# Substitutions in a nanobody against a molybdopterin synthase sulfur carrier subunit

Target, the sulfur carrier subunit from Verrucomicrobiota: MTVKILFFSLLREIVGKEEVELQVNFEPCTVGSILNQVYIQWPSLKDWDSSILISLDLDYVNREVEVVDGQVIALMPPLQGG

Starting nanobody: QVQLVESGGGLVQVGGSLRLSCVVSGSSSRFLLIGWYRQAPGKRREMVADIFFTGFTGYAGSVKGRFTISRDNAKKTSYLQMNNVKPEDTGVYYCRLRSRNSYWGQGTQVTVSS

In silico complex, binder last:
């Protein structure tokens, strides 16, 4: 399945992109398992792991929430408003 | 099908104000990230401002402090309040919805006159 990930603020700067699409083929496919794959590709993001806010579509979520094909994950730094 | 319709463009004097609106319609339930972009003649389309469904905003440096983006999730509408406009703000303003897919509006012309 394919998951789109949006990056905001300084996370966008670390990745160098506003968004990416990842191919993921593991079960269970959770927010946490997808983040682990993201951290393998961009290790500097892991330094922010305890601080980032995560949404799945229109909801804030924790790492145990299951992800299905066509959903969008957004990663936001701790709250600045900008 | 998702459609974006911009409105509110027109002629505005330097130092004046203008409010643009973008209404999103269609079957999409994911009004995630809505943004405004502009394109002046002979230039590349550039980001002006965006706002995430949580209220998290971003602005281009050239408009920071002068423009304010907002959204009304119930109406699936975004607004761009343009204050203290300058000649370099002239261009076609497009809204863009970024969700699973990316959608663009048709654009609305803003012309700043002295």
């Amino acid at each position: 399945m394919t998951v789109k990930i949006l990056f905001f603020s300084l996370l966008r700067e670390i990745v160098g992109k506003e968004e990416v699409e990842l191919q993921v083929n593991f079960e269970p496919c959770t927010v946490g398992s997808i983040l682990n794959q993201v951290y393998i590709q961009w290790p500097s993001l892991k330094d922010w792991d305890s601080s980032i806010l995560i949404s799945l579509d229109l909801d804030y979520v924790n790492r145990e929430v299951e992800v299905v094909d066509g959903q969008v994950i957004a990663l936001m730094p701790p709250l600045q408003g900008g | 099908q998702v459609q974006l319709v911009e409105s509110g463009g027109g002629l505005v004097q330097v130092g004046g104000s203008l409010r643009l609106s973008c209404v999103v319609s269609g079957s999409s339930s994911r009004f995630l990230l809505i943004g405004w972009y502009r394109q002046a003649p002979g230039k590349r389309r550039e980001m002006v401002a965006d706002i995430f469904f949580t209220g998290f905003t971003g602005y281009a440096g050239s408009v920071k402090g002068r423009f304010t983006i907002s959204r009304d999730n119930a109406k699936k509408t975004s607004y761009l309040q343009m204050n203290n406009v300058k000649p370099e703000d002239t261009g076609v303003y497009y809204c863009r919805l970024r969700s699973r897919n990316s959608y663009w509006g048709q654009g609305t012309q803003v012309t700043v006159s002295s």

The site combines a hydrophobic patch around target F8 and M76 with nearby charges. Binder F52 and F56 (CDR2) cover the patch, while binder L32 and F53 meet target L58. Binder R30 (CDR1) pairs with target D57, and binder R98 (CDR3) with target E18 and E19.

Numbering is sequential along each chain, with no antibody scheme, and residues belong to the binder unless I assign them to the target. All structures and outcomes here are computed predictions about the interface, not measurements.

## 1. L32→F/F53→R/R98→S

If this mutant is tested, it should come out behind the starting design. It has no reliable pose, but it alters both hydrophobic contacts with target L58 and removes the charge facing target E18 and E19. Any of these could be responsible.

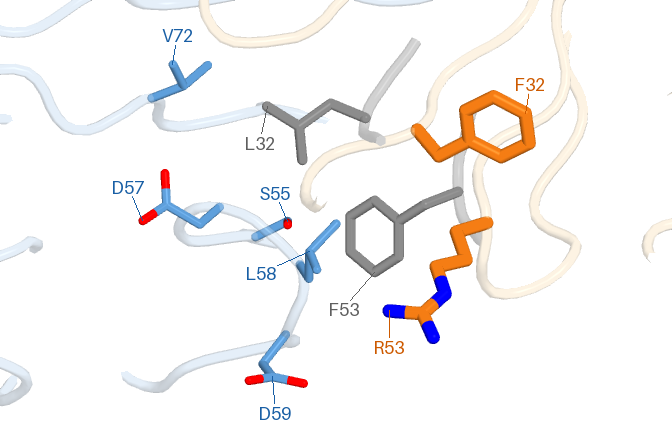
L32→F/F53→R near target D57, L58 and V72, with old side chains gray, new ones orange and target residues blue. Dashes in these pictures mark polar contacts in a single prediction; the text counts only contacts that most of the models share.

## 2. F56→R/R98→T

For this variant, binding probably deteriorates. The ring covering target F8, M76 and P77 goes, along with R98's salt bridges. The new placement is uncertain, and I can't separate the two effects.

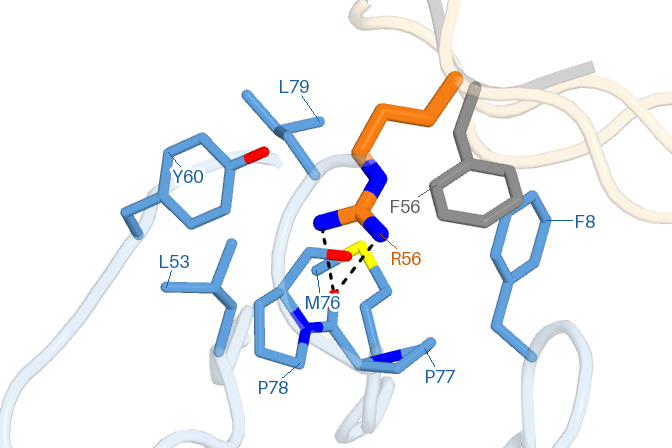
F56→R beside target F8, M76, P77 and L79.

## 3. F31→R

The way I see it, F31→R is a predicted loss for binding. F31 only grazes target L58 and the mutant cannot be placed reliably, so contacts don't explain this.

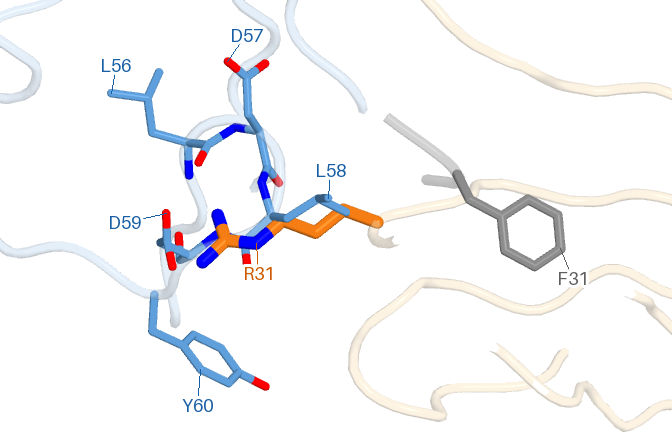
F31→R overlaid on the earlier pose, near target D57, L58 and D59.

## 4. F31→D

Introducing F31→D is expected to lower affinity. Again, no dependable pose emerges. Since both charges fare poorly, CDR1 may prefer a nonpolar residue here for its own shape.

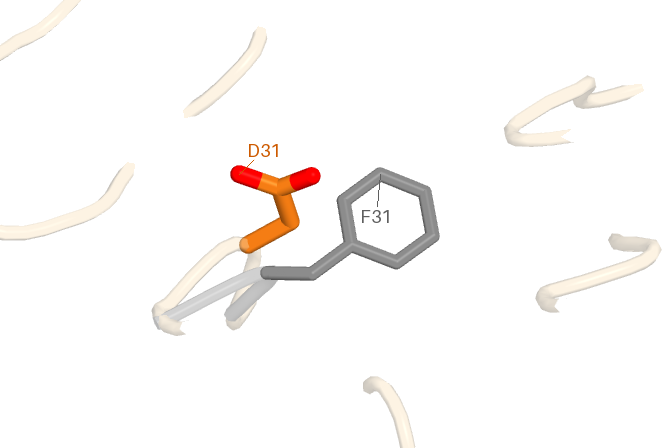
F31→D, with no target residue near enough to draw.

## 5. S29→Y/F52→W

If tested, this pair should trail the working design. S29 has no lasting contact, whereas F52 sits against target F8, A74 and M76. Tryptophan may be too bulky there, though the pose is unresolved and the tyrosine could contribute.

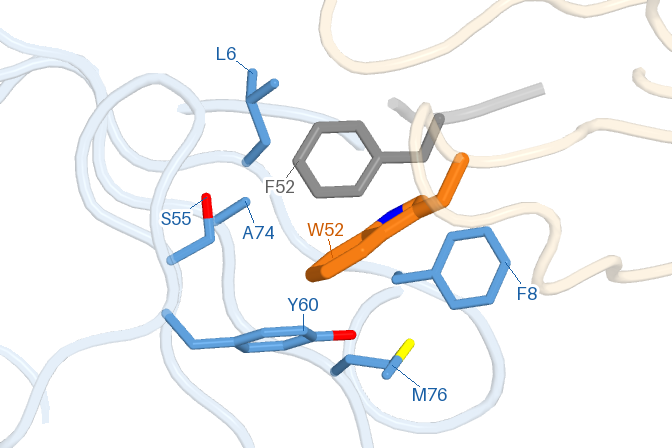
F52→W among target F8, A74 and M76.

## 6. R30→Y/F53→I/S99→T

Binding probably weakens for this mutant, whose placement is unclear. Tyrosine cannot reproduce R30's salt bridge to target D57, which is one plausible cost. F53's packing around target S55 and L58 is also at stake, while S99 bonds to target K4 through backbone atoms that threonine shares.

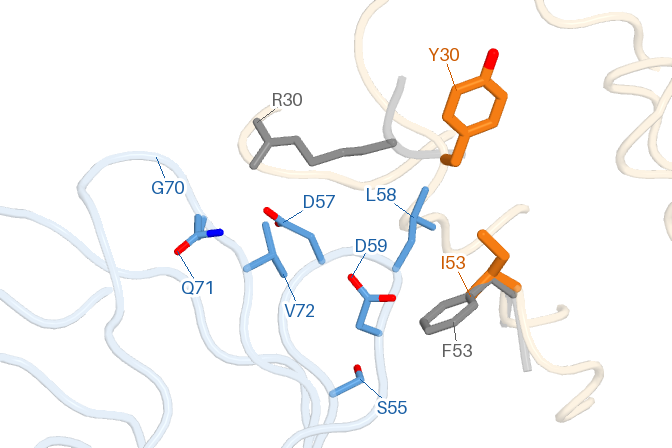
R30→Y/F53→I overlaid on the earlier pose, near target S55, D57, L58 and G70.

## 7. S29→A/F52→D/F53→L

I read this combination as a predicted loss. There is no trustworthy pose, but I suspect the aspartate, since burying a carboxylate against target F8 and M76 would be costly. The other substitutions cannot be excluded. The starting sequence remains the working design.

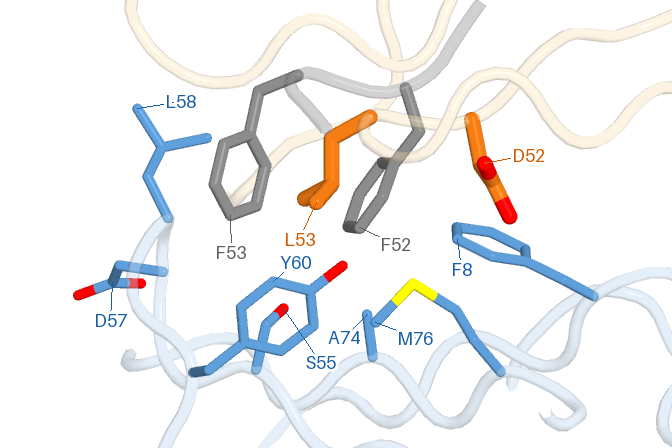
F52→D/F53→L near target F8, S55, L58 and M76.

## 8. N101→F

Introducing N101→F raises predicted affinity, and it joins the working design. N101 only brushes target K4, and the phenylalanine finds no consistent partner. Elsewhere, L33 gains packing against target L6 and R100 forms a salt bridge with target D69, so the benefit may be indirect, through a shift in CDR3.

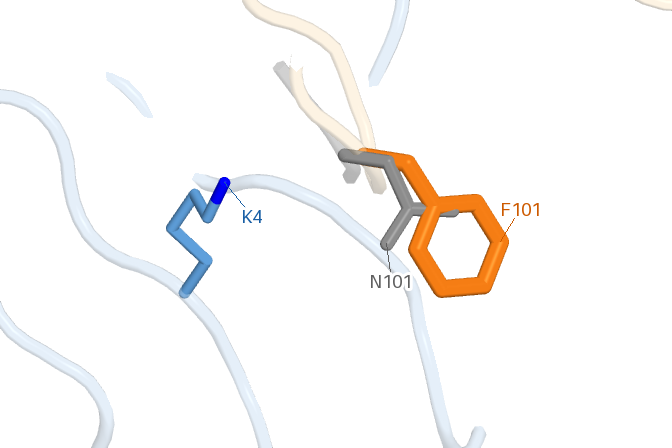
N101→F near target K4.

## 9. F52→L/F56→R/S99→D

If tested, this mutant should beat the working design, and all three substitutions carry forward. L52 keeps the contacts with target F8 and M76 but leaves target A74. R56 lies along target F8, M76 and L79 and adds a hydrogen bond to the backbone of target P77, illustrating how arginine offers both a greasy stem and a polar tip. D99 retains the backbone bond to target K4.

Y37 and R96 also engage target E18, while R30 loses its bond to target G70 and L32 its contact with target D57. No single substitution earns the credit, but F56→R also appears in mutant 2, so its companions evidently matter.

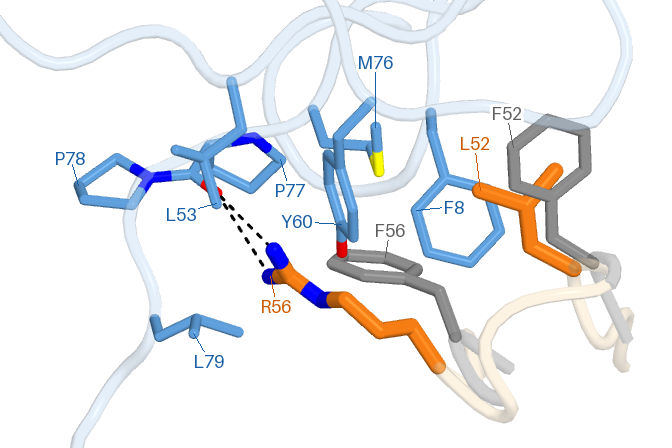
F52→L/F56→R against target F8, M76, P77 and L79.

## 10. L32→K

For L32→K, binding probably deteriorates sharply. Leucine rests against target L58 and V72, and the mutant has no convincing pose. The likely problem is a charge on a nonpolar surface.

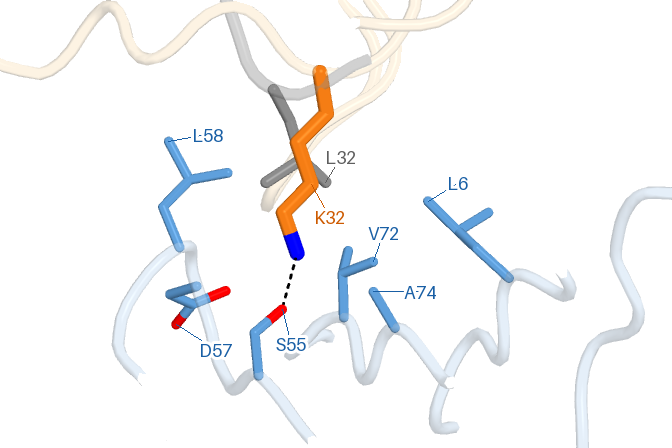
L32→K near target L6, L58 and V72.

## 11. R96→F/R100→L

To me, this pair is a large predicted loss. It removes R96's salt bridge to target E18 and replaces R100, which contacts target K4 and G70. Losing positive charge near the target's acidic residues may be the cause, though the new arrangement is undetermined.

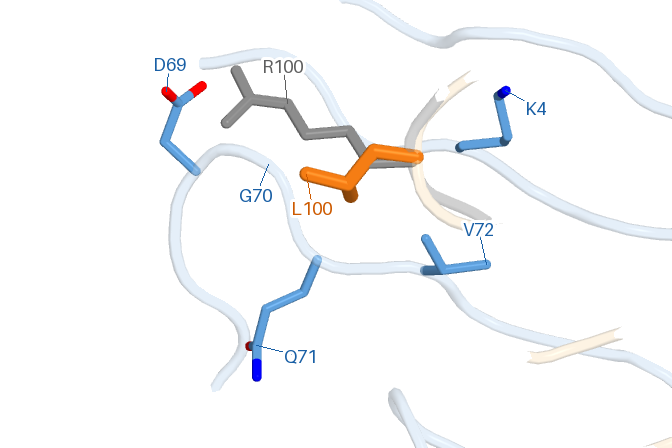
R100→L overlaid on the earlier pose, near target K4, D69 and G70.

## 12. R98→H

Introducing R98→H greatly lowers modelled affinity. Arginine forms a salt bridge with target E19 and both packs against target E18 and bonds to its backbone. Histidine manages a hydrogen bond to target E19 and packing against target L6. Being shorter and mostly neutral, it apparently serves this acidic pair poorly, even though it removes a like charge near target R12.

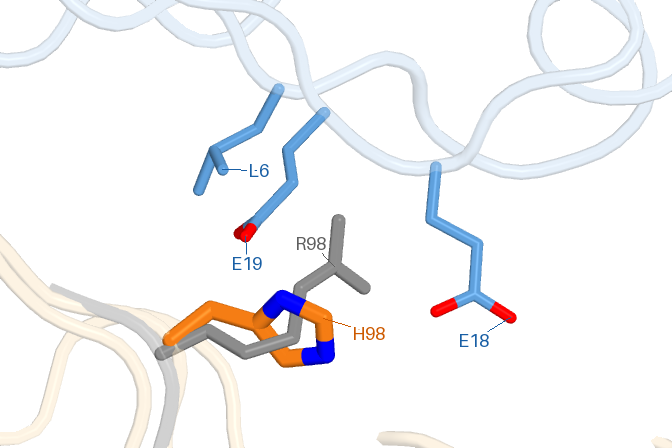
R98→H beside target L6, E18 and E19.

## 13. D50→H/F101→Y/S102→Y

If tested, this mutant should fall far behind the working design. Its pose is unreliable, but F101 and S102 hardly reach target K4, whereas D50 contacts target F8 and pairs with target R12. That salt bridge is my main suspect.

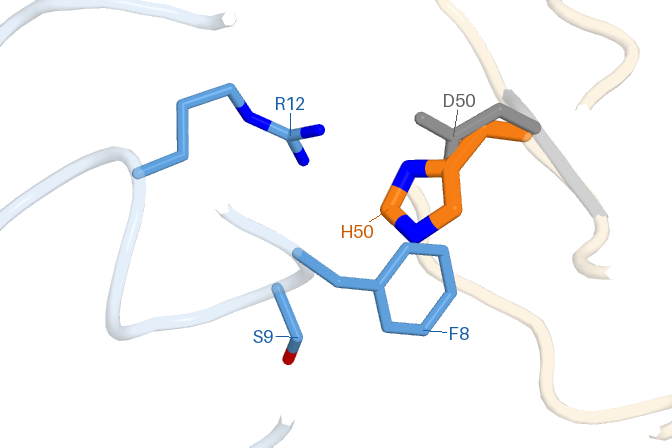
D50→H overlaid on the earlier pose, near target F8, S9 and R12.

## 14. R30→S/R56→L/D99→S

Binding probably suffers badly in this variant. S30 touches target L58 but gives up the salt bridge to target D57. L56 still covers target F8 and M76, yet loses target L79 and the bond to target P77. Position 99 keeps its backbone bond, so the two arginines seem the likelier losses.

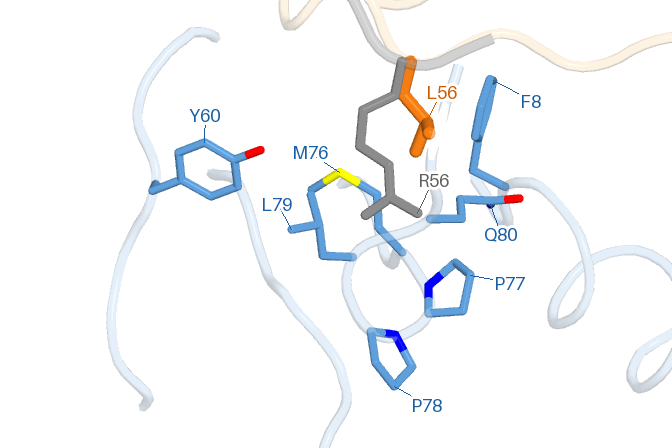
R56→L beside target F8, M76, P77 and L79.

## 15. G58→D

I see G58→D as a predicted gain, and it enters the working design. Glycine scarcely meets target F8, while aspartate packs against target F8 and S9 and forms a salt bridge with target R12. Filling that space with a complementary charge seems to outweigh Y37's lost packing against target E18.

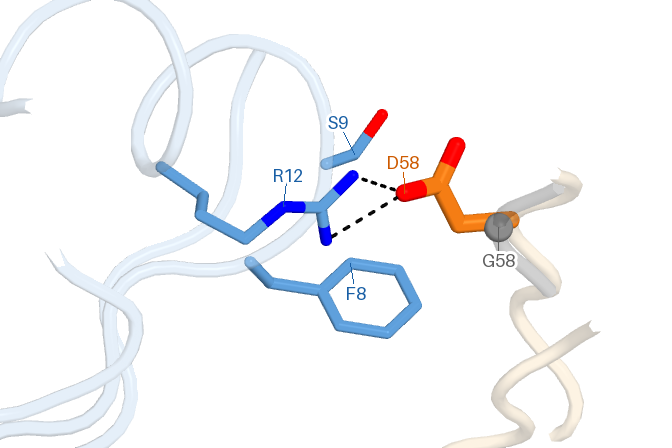
G58→D beside target F8, S9 and R12.

## 16. T54→S

Introducing T54→S leaves predicted affinity about the same, so T54 stays. Serine keeps the contact with target Y60 and adds a hydrogen bond, and F53 now reaches that ring too. R98 loses its salt bridge to target E18, perhaps cancelling those gains.

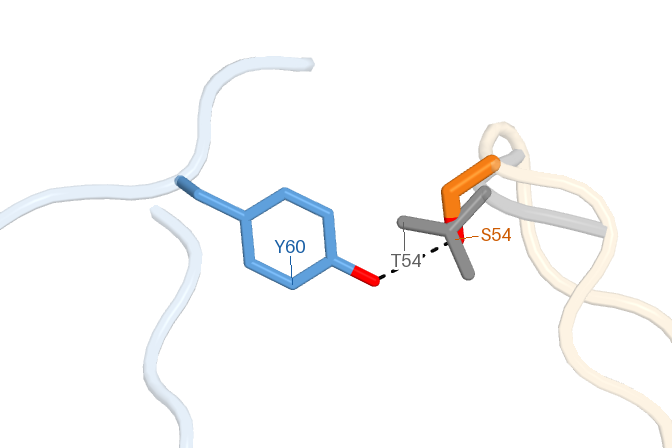
T54→S beside target Y60.

## 17. L52→F

If tested, this reversion should land well behind the working design. Phenylalanine keeps target M76 but trades target F8 for target S55 and A74. F53 loses its contact with target S55, and R98 its salt bridge to target E18. I infer that the larger ring crowds its neighbours in this background.

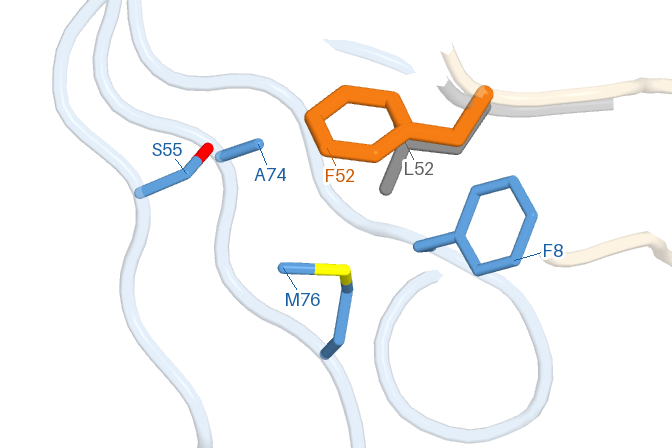
L52→F among target F8, S55, A74 and M76.

## 18. F31→L/T57→A

For this pair, binding probably improves, and both substitutions are kept. Their own contacts don't explain why: position 31 still has no stable partner, and position 57 still only skims target F8. The loops may settle differently, as L32 gains target L6, while R56 leaves target M76 and bonds to the backbone of target P78.

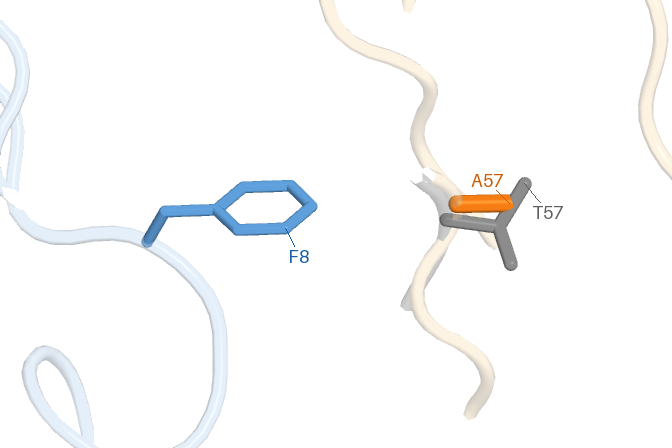
T57→A near target F8.

## What this target wants

The best design carries F31→L/F52→L/F56→R/T57→A/G58→D/S99→D/N101→F and is predicted to bind far better than the start.

Final sequence: QVQLVESGGGLVQVGGSLRLSCVVSGSSSRLLLIGWYRQAPGKRREMVADILFTGRADYAGSVKGRFTISRDNAKKTSYLQMNNVKPEDTGVYYCRLRDRFSYWGQGTQVTVSS

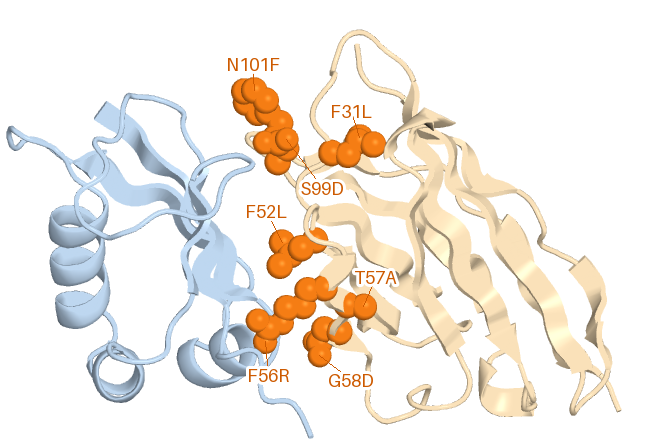
The final complex, with the target pale blue, the binder pale orange and side chains that differ from the start as orange spheres.

The predictions favor a nonpolar centre, with L32, L33, L52 and F53 covering target L6, F8, L58, V72 and M76. Leucine suits position 52 better than phenylalanine in the later background. Beside it, the favored designs use R56 to combine packing with bonds to the backbone around target P77, and either threonine or serine at 54 serves target Y60.

Around that centre, they favor matched charges: R30 for target D57, R96 and R98 for target E18 and E19, and D50 and D58 for target R12. Single substitutions support R98 and D58 most directly. Positions 99 and 100 hold target K4 through their backbones, so their side-chain needs are less clear.

The predictions argue against charge at 31 or 32, extra bulk at 52, and trading the salt-bridging arginines for shorter, neutral side chains.